# Minibinder substitutions against a Phytophthora BLOC-1 subunit

A lone tyrosine is the only aromatic residue in the binding site on biogenesis of lysosome-related organelles complex 1 subunit 6 from Phytophthora. Around it stretches a mostly helical surface of aliphatic side chains, interspersed with amides and charges. The binder is a 65-residue miniprotein with two helices.

Target sequence: MSNAFVATVQPSLDATIHRIAELKENQQRLLKVLEEQNAAIKSNRQLEDAAVVLEKLPFYAKKLQGIKLAMQEISTSTEKMKRRAEDLRIDAQSHAIKKENKRDAQSQWNKLYAAKSSSASAPPGPS

Starting binder: PSRIERLKRLLRRLERLIDELERVIEEAKTAKGEERGRLVSRAIDLIIEIIKTVFDIMDVLMSHN

Here is the predicted structure of the unmutated complex.
């Protein structure tokens, strides 16, 4: 498509993918530990194991609040990147049309308009 | 449902699960005996569900479908 899309959006997407991979790995380790602790508590019905785990629960809850905030941040950033990529696509098509399309790109405007007319409903309104 | 709608549903589920976890932990602090054990086990079950919900969110974020 256009180099502006790649230059603007791809580095942020790559950073987000790496952050997600790190979070997923850390969460898998935590999940395994918690499943083992819960199985021990359920099979033993013991007060001492429950008291030890109870002391750790606020720490886990605080970590999970941080992960919730990270997921909200990543979701918001991803939606902004999609919106910016769509804006860049529209600008690139506008510039191609304004150049009078003396090259093979001239037919792209017609194809885009015809495809939009045949397959699309009205664009979504403002939020 | 759209990718954005799935993300919104999963984020709301994540928020509800964390709110419930915090309530269960506070209740467990004052409970004793077998009631404390049940509440602690419920809290761990909630943490596990939260982690699975985070995995679902991560899968949606990494998906392009």

All structures and outcomes here are computed, with designs judged at their predicted interface, and none is measured. Each round makes substitutions in the binder and is compared with the template, the best design so far.

## Round 1: L7Q+I47F+I48T+I50V

L7Q+I47F+I48T+I50V ranks worse than the starting template and has no reliable pose. In the template, binder I47 rests against target L34, Y60 and L64, I48 against target L31 and E35, and I50 against target L64. Binder L7 only grazes the target. Reshaping this largely hydrophobic cluster may spoil its fit, though no single substitution can be blamed.

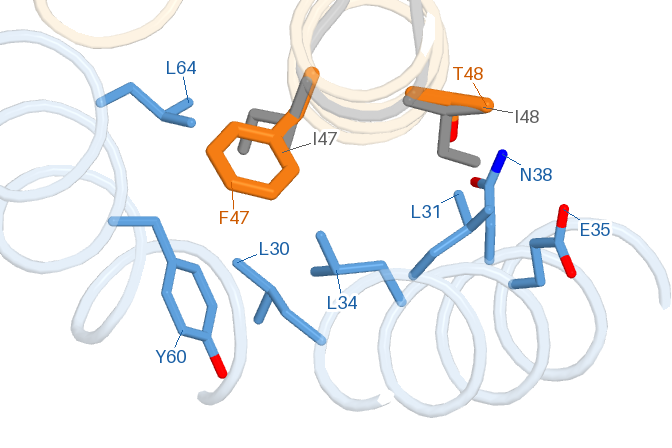
I47F+I48T overlaid on the template pose near target L31, L34 and Y60, with old side chains gray, new ones orange and target residues blue. The close-ups each come from a single predicted structure, whose polar contacts are dashed; the text follows the consensus of the predictions, so the two can differ.

## Round 2: E22D+R36K+V54K

E22D+R36K+V54K comes out behind in the prediction, with its placement uncertain. Binder E22 originally hydrogen-bonds to target Q65, while R36 lies against target L54 and V54 against target I67. Aspartate shortens the reach toward Q65, and lysine at 54 brings charge to a nonpolar contact; either could contribute.

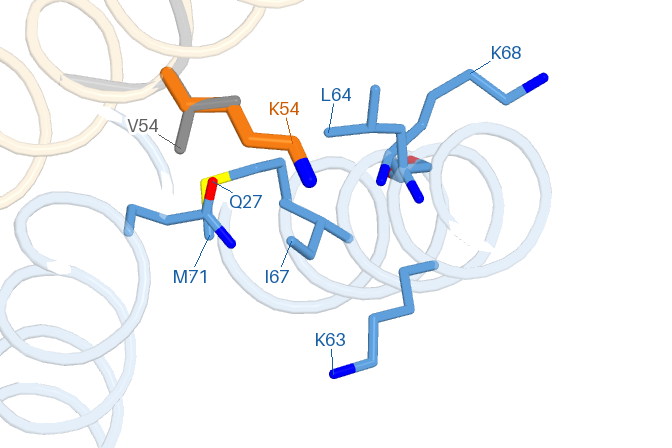
V54K overlaid on the template pose near target L64, I67, K68 and M71.

## Round 3: M58E

M58E is predicted to diminish binding, and the variant cannot be placed confidently. Binder M58 nestles among target I20, L23, K24 and M71. Glutamate offers less nonpolar surface, which plausibly costs packing in this template despite the nearby lysine.

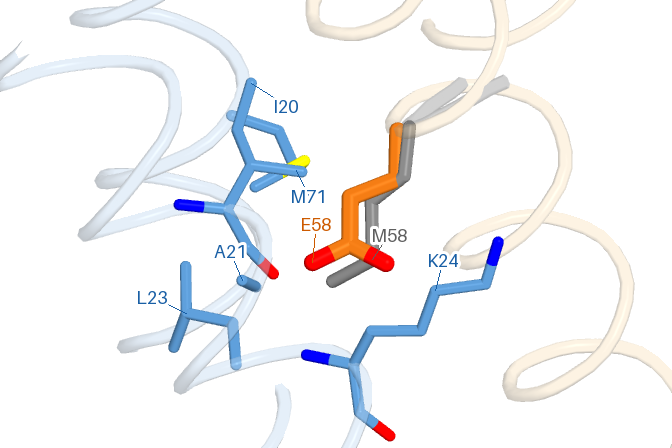
M58E overlaid on the template pose among target I20, L23, K24 and M71.

## Round 4: I44S+I51W+I57V

I44S+I51W+I57V ranks worse and yields no dependable pose. The binder's original isoleucines meet target N38 and V53 (I44), L30 and L31 (I51), and M71 (I57). Serine and valine remove carbon while tryptophan adds considerable bulk, so both gaps and crowding are possible.

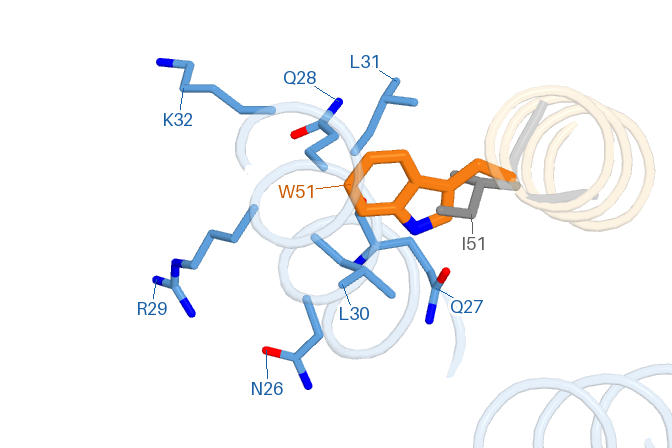
I51W overlaid on the template pose near target Q27, L30 and L31.

## Round 5: R3E+A28R+I50L+L61A

R3E+A28R+I50L+L61A falls behind in the prediction, without a well-defined complex. In principle, R3E relieves repulsion from target K82. However, the set also trims binder L61, which touches target I20 and I74, reshapes I50 against target L64, and puts arginine near target L54. These effects cannot be separated.

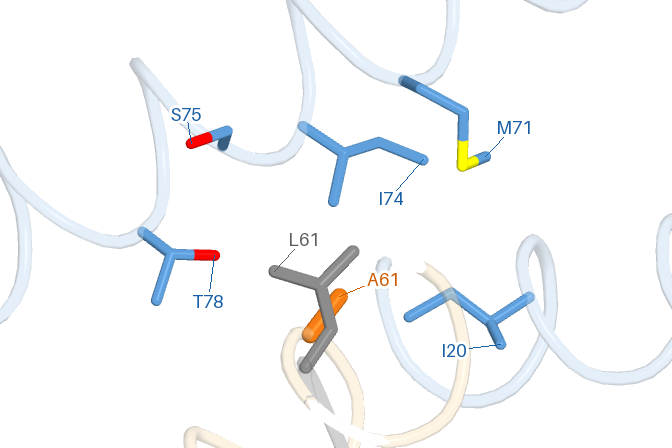
L61A overlaid on the template pose near target I20, I74 and T78.

## Round 6: I44L

I44L alone is predicted to diminish binding and leaves the pose unresolved. Binder I44 sits against target N38 and V53. Leucine is similarly hydrophobic but branches farther from the backbone, suggesting a mismatch of shape in these surroundings.

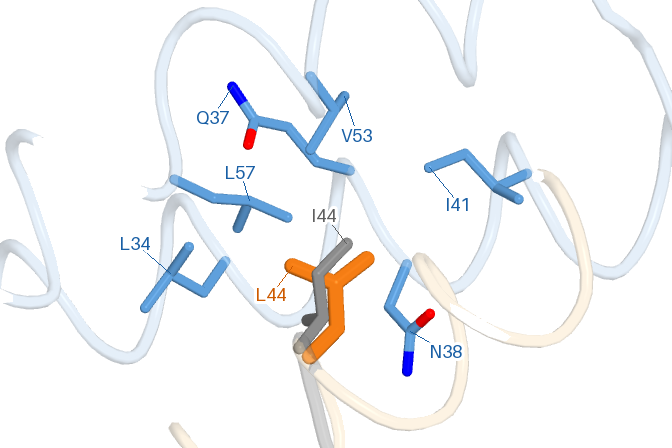
I44L overlaid on the template pose near target L34, N38 and V53.

## Round 7: I25L+R36F+A43V

I25L+R36F+A43V ranks worse, with no trustworthy placement. Binder I25 and A43 both touch target L57 in the template, and R36 touches target L54. All the replacements are hydrophobic, as these leucines would seem to invite, so the contacts leave the result unexplained.

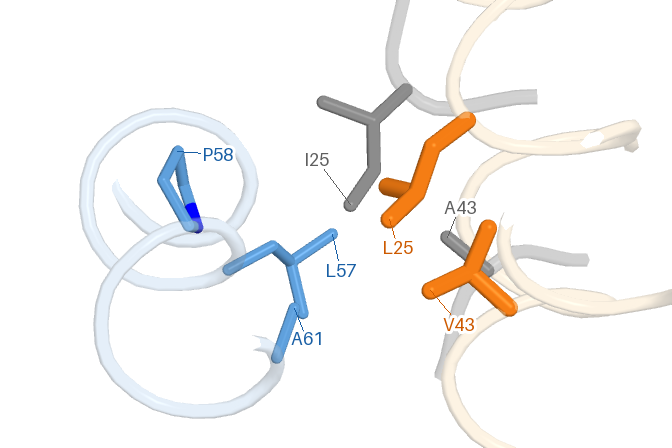
I25L+A43V beside target L57, P58 and A61.

## Round 8: L11W

L11W comes out about level in the prediction, and the template is kept. Binder L11 leans on target M71 and Q72. Tryptophan offers a broader surface, but the pose is too uncertain to tell whether it is used.

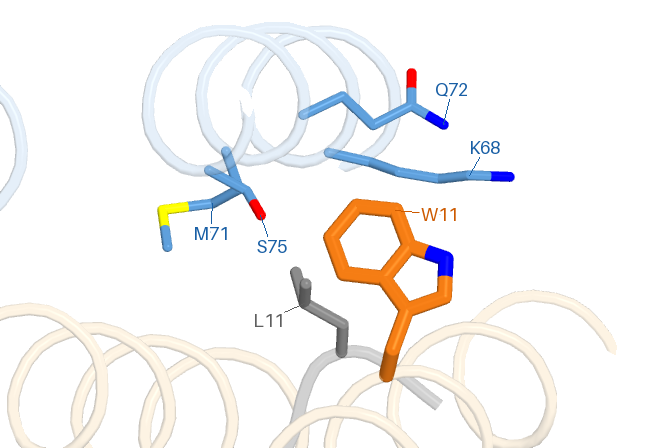
L11W beside target K68, M71, Q72 and S75.

## Round 9: E15L+L21I+I25A+I57M

E15L+L21I+I25A+I57M ranks worse and lacks a reliable pose. Binder L21, I25 and I57 originally contact target A61, L57 and M71, respectively, while E15 just reaches target K68. Reduced cover over L57 or the loss of an acid near K68 might contribute.

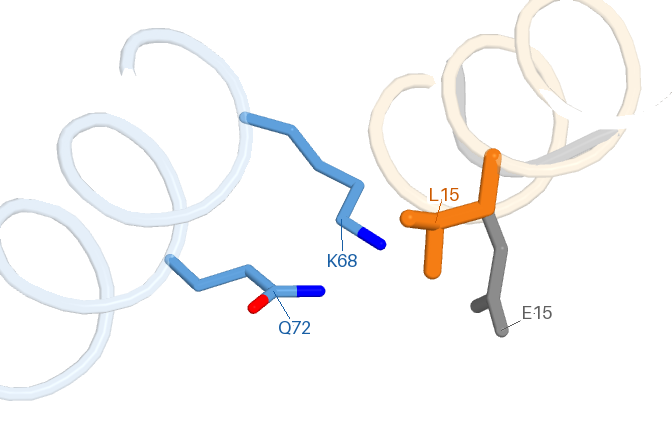
E15L overlaid on the template pose near target K68 and Q72.

## Round 10: G33M+A43Y+I51A

G33M+A43Y+I51A is predicted to diminish binding, with the binder's position in doubt. Binder G33, in the loop, only brushes target L47. Tyrosine may crowd target L57 where binder A43 fits, and alanine probably cannot replace binder I51 against target L30 and L31.

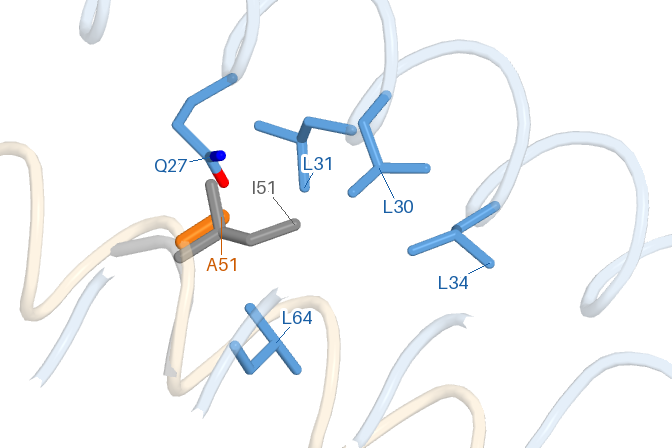
I51A overlaid on the template pose near target L30, L31 and L34.

## Round 11: I18E+E22Q+I25L+L61M

I18E+E22Q+I25L+L61M comes out behind in the prediction, with no settled pose. Binder I18 covers target L64, Q65 and K68, and a charge could suit the leucine poorly. The other substitutions alter the hydrogen-bond partner of target Q65 and the packing on target L57, I20 and I74, so the cause is unclear.

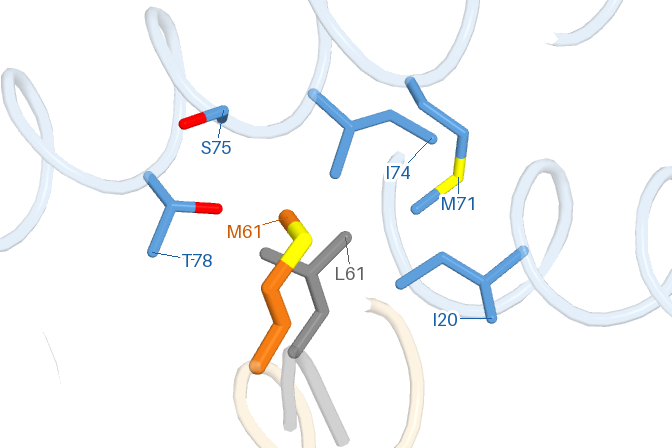
L61M beside target I20, M71, I74 and T78.

## Round 12: L61V

L61V ranks better and becomes the template. Binder L61 contacts target I20 and I74, whereas V61 lies against target S75 and T78 and makes a backbone hydrogen bond with K82. Elsewhere, binder R3 gains a salt bridge to target E79, L7 meets the same glutamate, and M62 reaches target I17. The compact, branched valine appears to let this end of the binder settle differently.

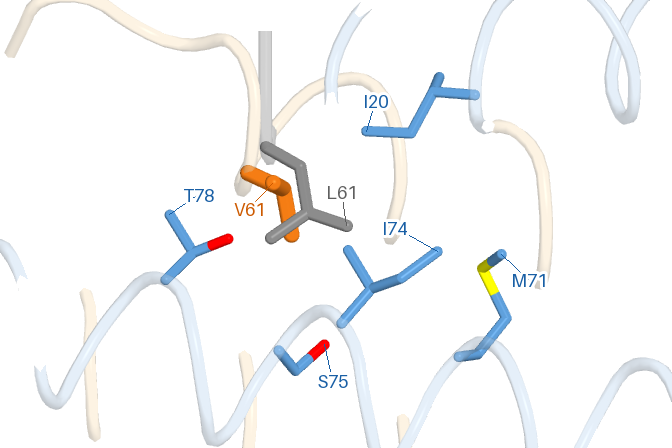
L61V beside target I20, I74, S75 and T78.

## Round 13: I18F+R36M+G37I

I18F+R36M+G37I is predicted to boost binding greatly and is carried forward. Binder F18 presents a broader face to the same target residues as isoleucine: L64, Q65 and K68. Binder M36 keeps target L54 and adds A50 and A51. Where glycine scarcely reaches target I41, binder I37 rests on target R45, L47 and A50.

Salt bridges form from binder E15 to target K68 and from E34 to target R45. Binder E22 loses its bond to target Q65, L11 leaves target M71, and V40 trades target L57 for A50. Fuller hydrophobic coverage probably underlies the gain, which belongs to the set as a whole.

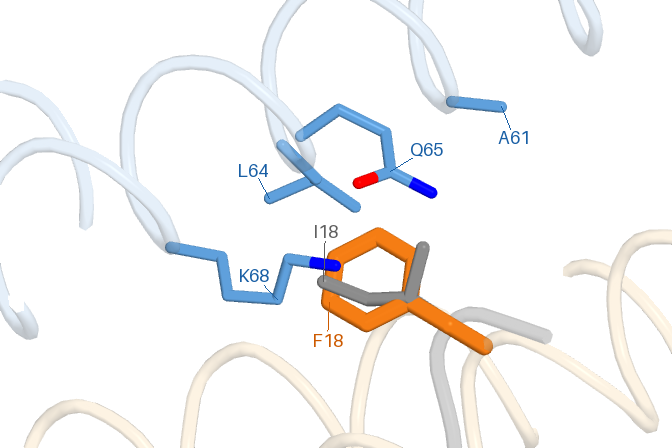
I18F beside target A61, L64, Q65 and K68.

## Round 14: M58E

M58E on the updated template ranks worse. Binder E58 retains target I20, K24 and M71 and hydrogen-bonds to Q27, but gives up methionine's contact with L23. Binder E15 gains a hydrogen bond to target Q72, and V61 shifts from target S75 to I74. Here the new polar bonds apparently fail to offset the altered packing.

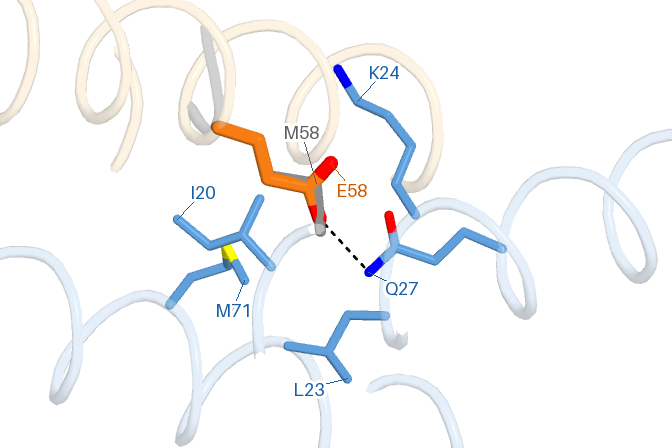
M58E among target I20, L23, K24, Q27 and M71.

## Round 15: I4Y+E15Y+F18Y+I25L

I4Y+E15Y+F18Y+I25L comes out far behind in the prediction and cannot be placed reliably. It removes the binder E15 charge that pairs with target K68 and adds a hydroxyl to the ring over target L64, Q65 and K68. It also changes binder I25, on target L57, and I4, which hardly reaches target E79. The lost salt bridge and crowding by tyrosines are both plausible causes.

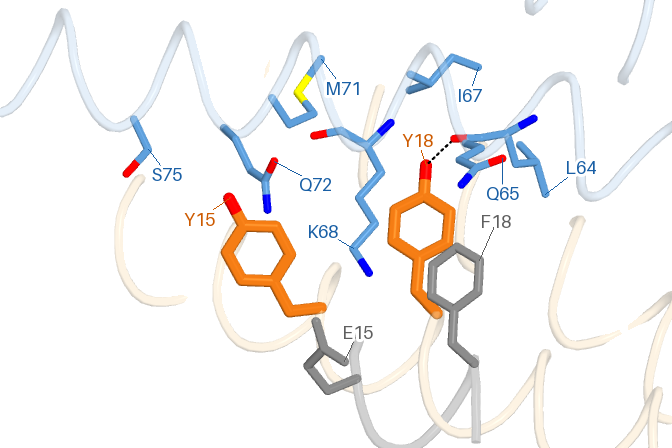
F18Y+E15Y beside target L64, Q65, K68 and Q72.

## Round 16: L7K+I44L+I47A+M58E

L7K+I44L+I47A+M58E ranks better and replaces the template. Binder K7 hydrogen-bonds to target S75, which leucine only skims. Binder L44 keeps target N38 and V53 but exchanges L34 for Q37 and Y60. Binder A47 withdraws from target Y60 and only grazes L34 and L64, while E58 keeps target I20 and K24 but releases L23 and M71.

Binder I51 and V54 now lie against target Q27, with I51 adding a backbone hydrogen bond, and R3 stops packing against target K82. Because I44L and M58E each rank worse alone on earlier templates, context seems decisive. Alanine at 47 may make room for L44 to reach the tyrosine, but no variant isolates this pairing.

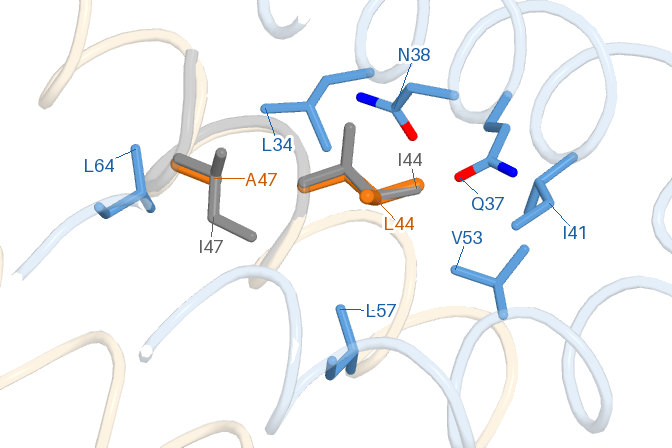
I44L+I47A beside target L34, Q37, N38, V53 and L64.

## Round 17: E34R+V54Y+I57V

E34R+V54Y+I57V is predicted to diminish binding. Binder R34 finds no stable partner, whereas glutamate forms a salt bridge with target R45. Binder Y54 keeps target I67 and M71, trades Q27 for K68, and hydrogen-bonds to the L64 backbone. Binder V57 still touches target M71.

Binder V40, A47 and E58 gain contacts with target L57, L34 and Q27, respectively, but L14 and F18 leave target K68 and I51 loses its bond to target Q27. Charge reversal and displacement by the tyrosine may outweigh the additions.

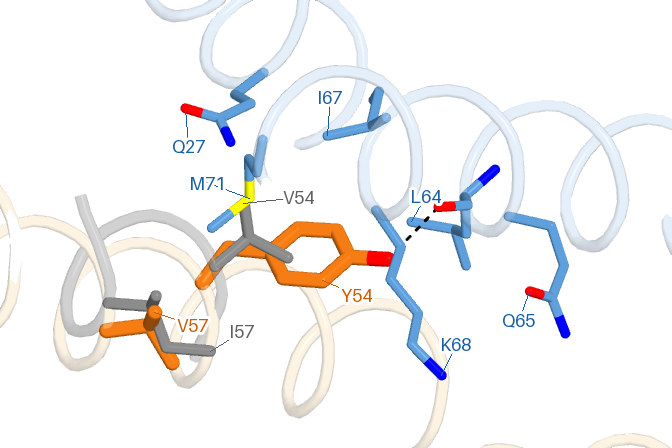
V54Y+I57V beside target Q27, L64, I67, K68 and M71.

## What the predictions favor

The best design is the round 16 template, L7K+I18F+R36M+G37I+I44L+I47A+M58E+L61V, which ranks far better than the start and has a confidently predicted interface.

Final binder: PSRIERKKRLLRRLERLFDELERVIEEAKTAKGEEMIRLVSRALDLAIEIIKTVFDIEDVVMSHN

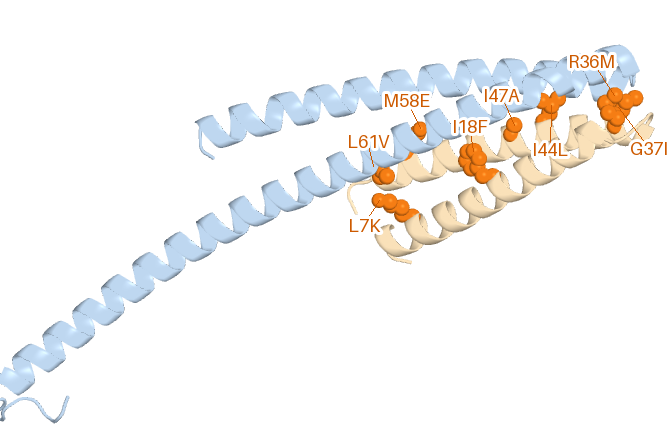
The final complex, with the target pale blue, the binder pale orange and side chains that differ from the start as orange spheres.

The predictions favor a long hydrophobic face. Binder M36, I37 and V40 cover the target patch from L47 to L54, and F18 spans target L64, Q65 and K68. Medium aliphatic side chains at binder 44, 48, 50, 51 and 54 meet target L31, L34, Y60, L64 and I67, with L44 accompanied by a small residue at 47. Valine at binder 61, against target S75 and T78, is the only substitution that improves the ranking in isolation.

Complementary polar groups complete the modelled interface: binder R3, E34, D45 and D59 pair with target E79, R45, K42 and K24, respectively. Binder K7 hydrogen-bonds to target S75, and binder S41 and D45 to target N38.

The predictions disfavor M58E or I44L made alone on the templates tested. With less certainty, because these changes come in groups, they also argue against lysine or tyrosine at binder 54, alanine or tryptophan at 51, glutamate or tyrosine at 18, and removing the acids at 15 and 34.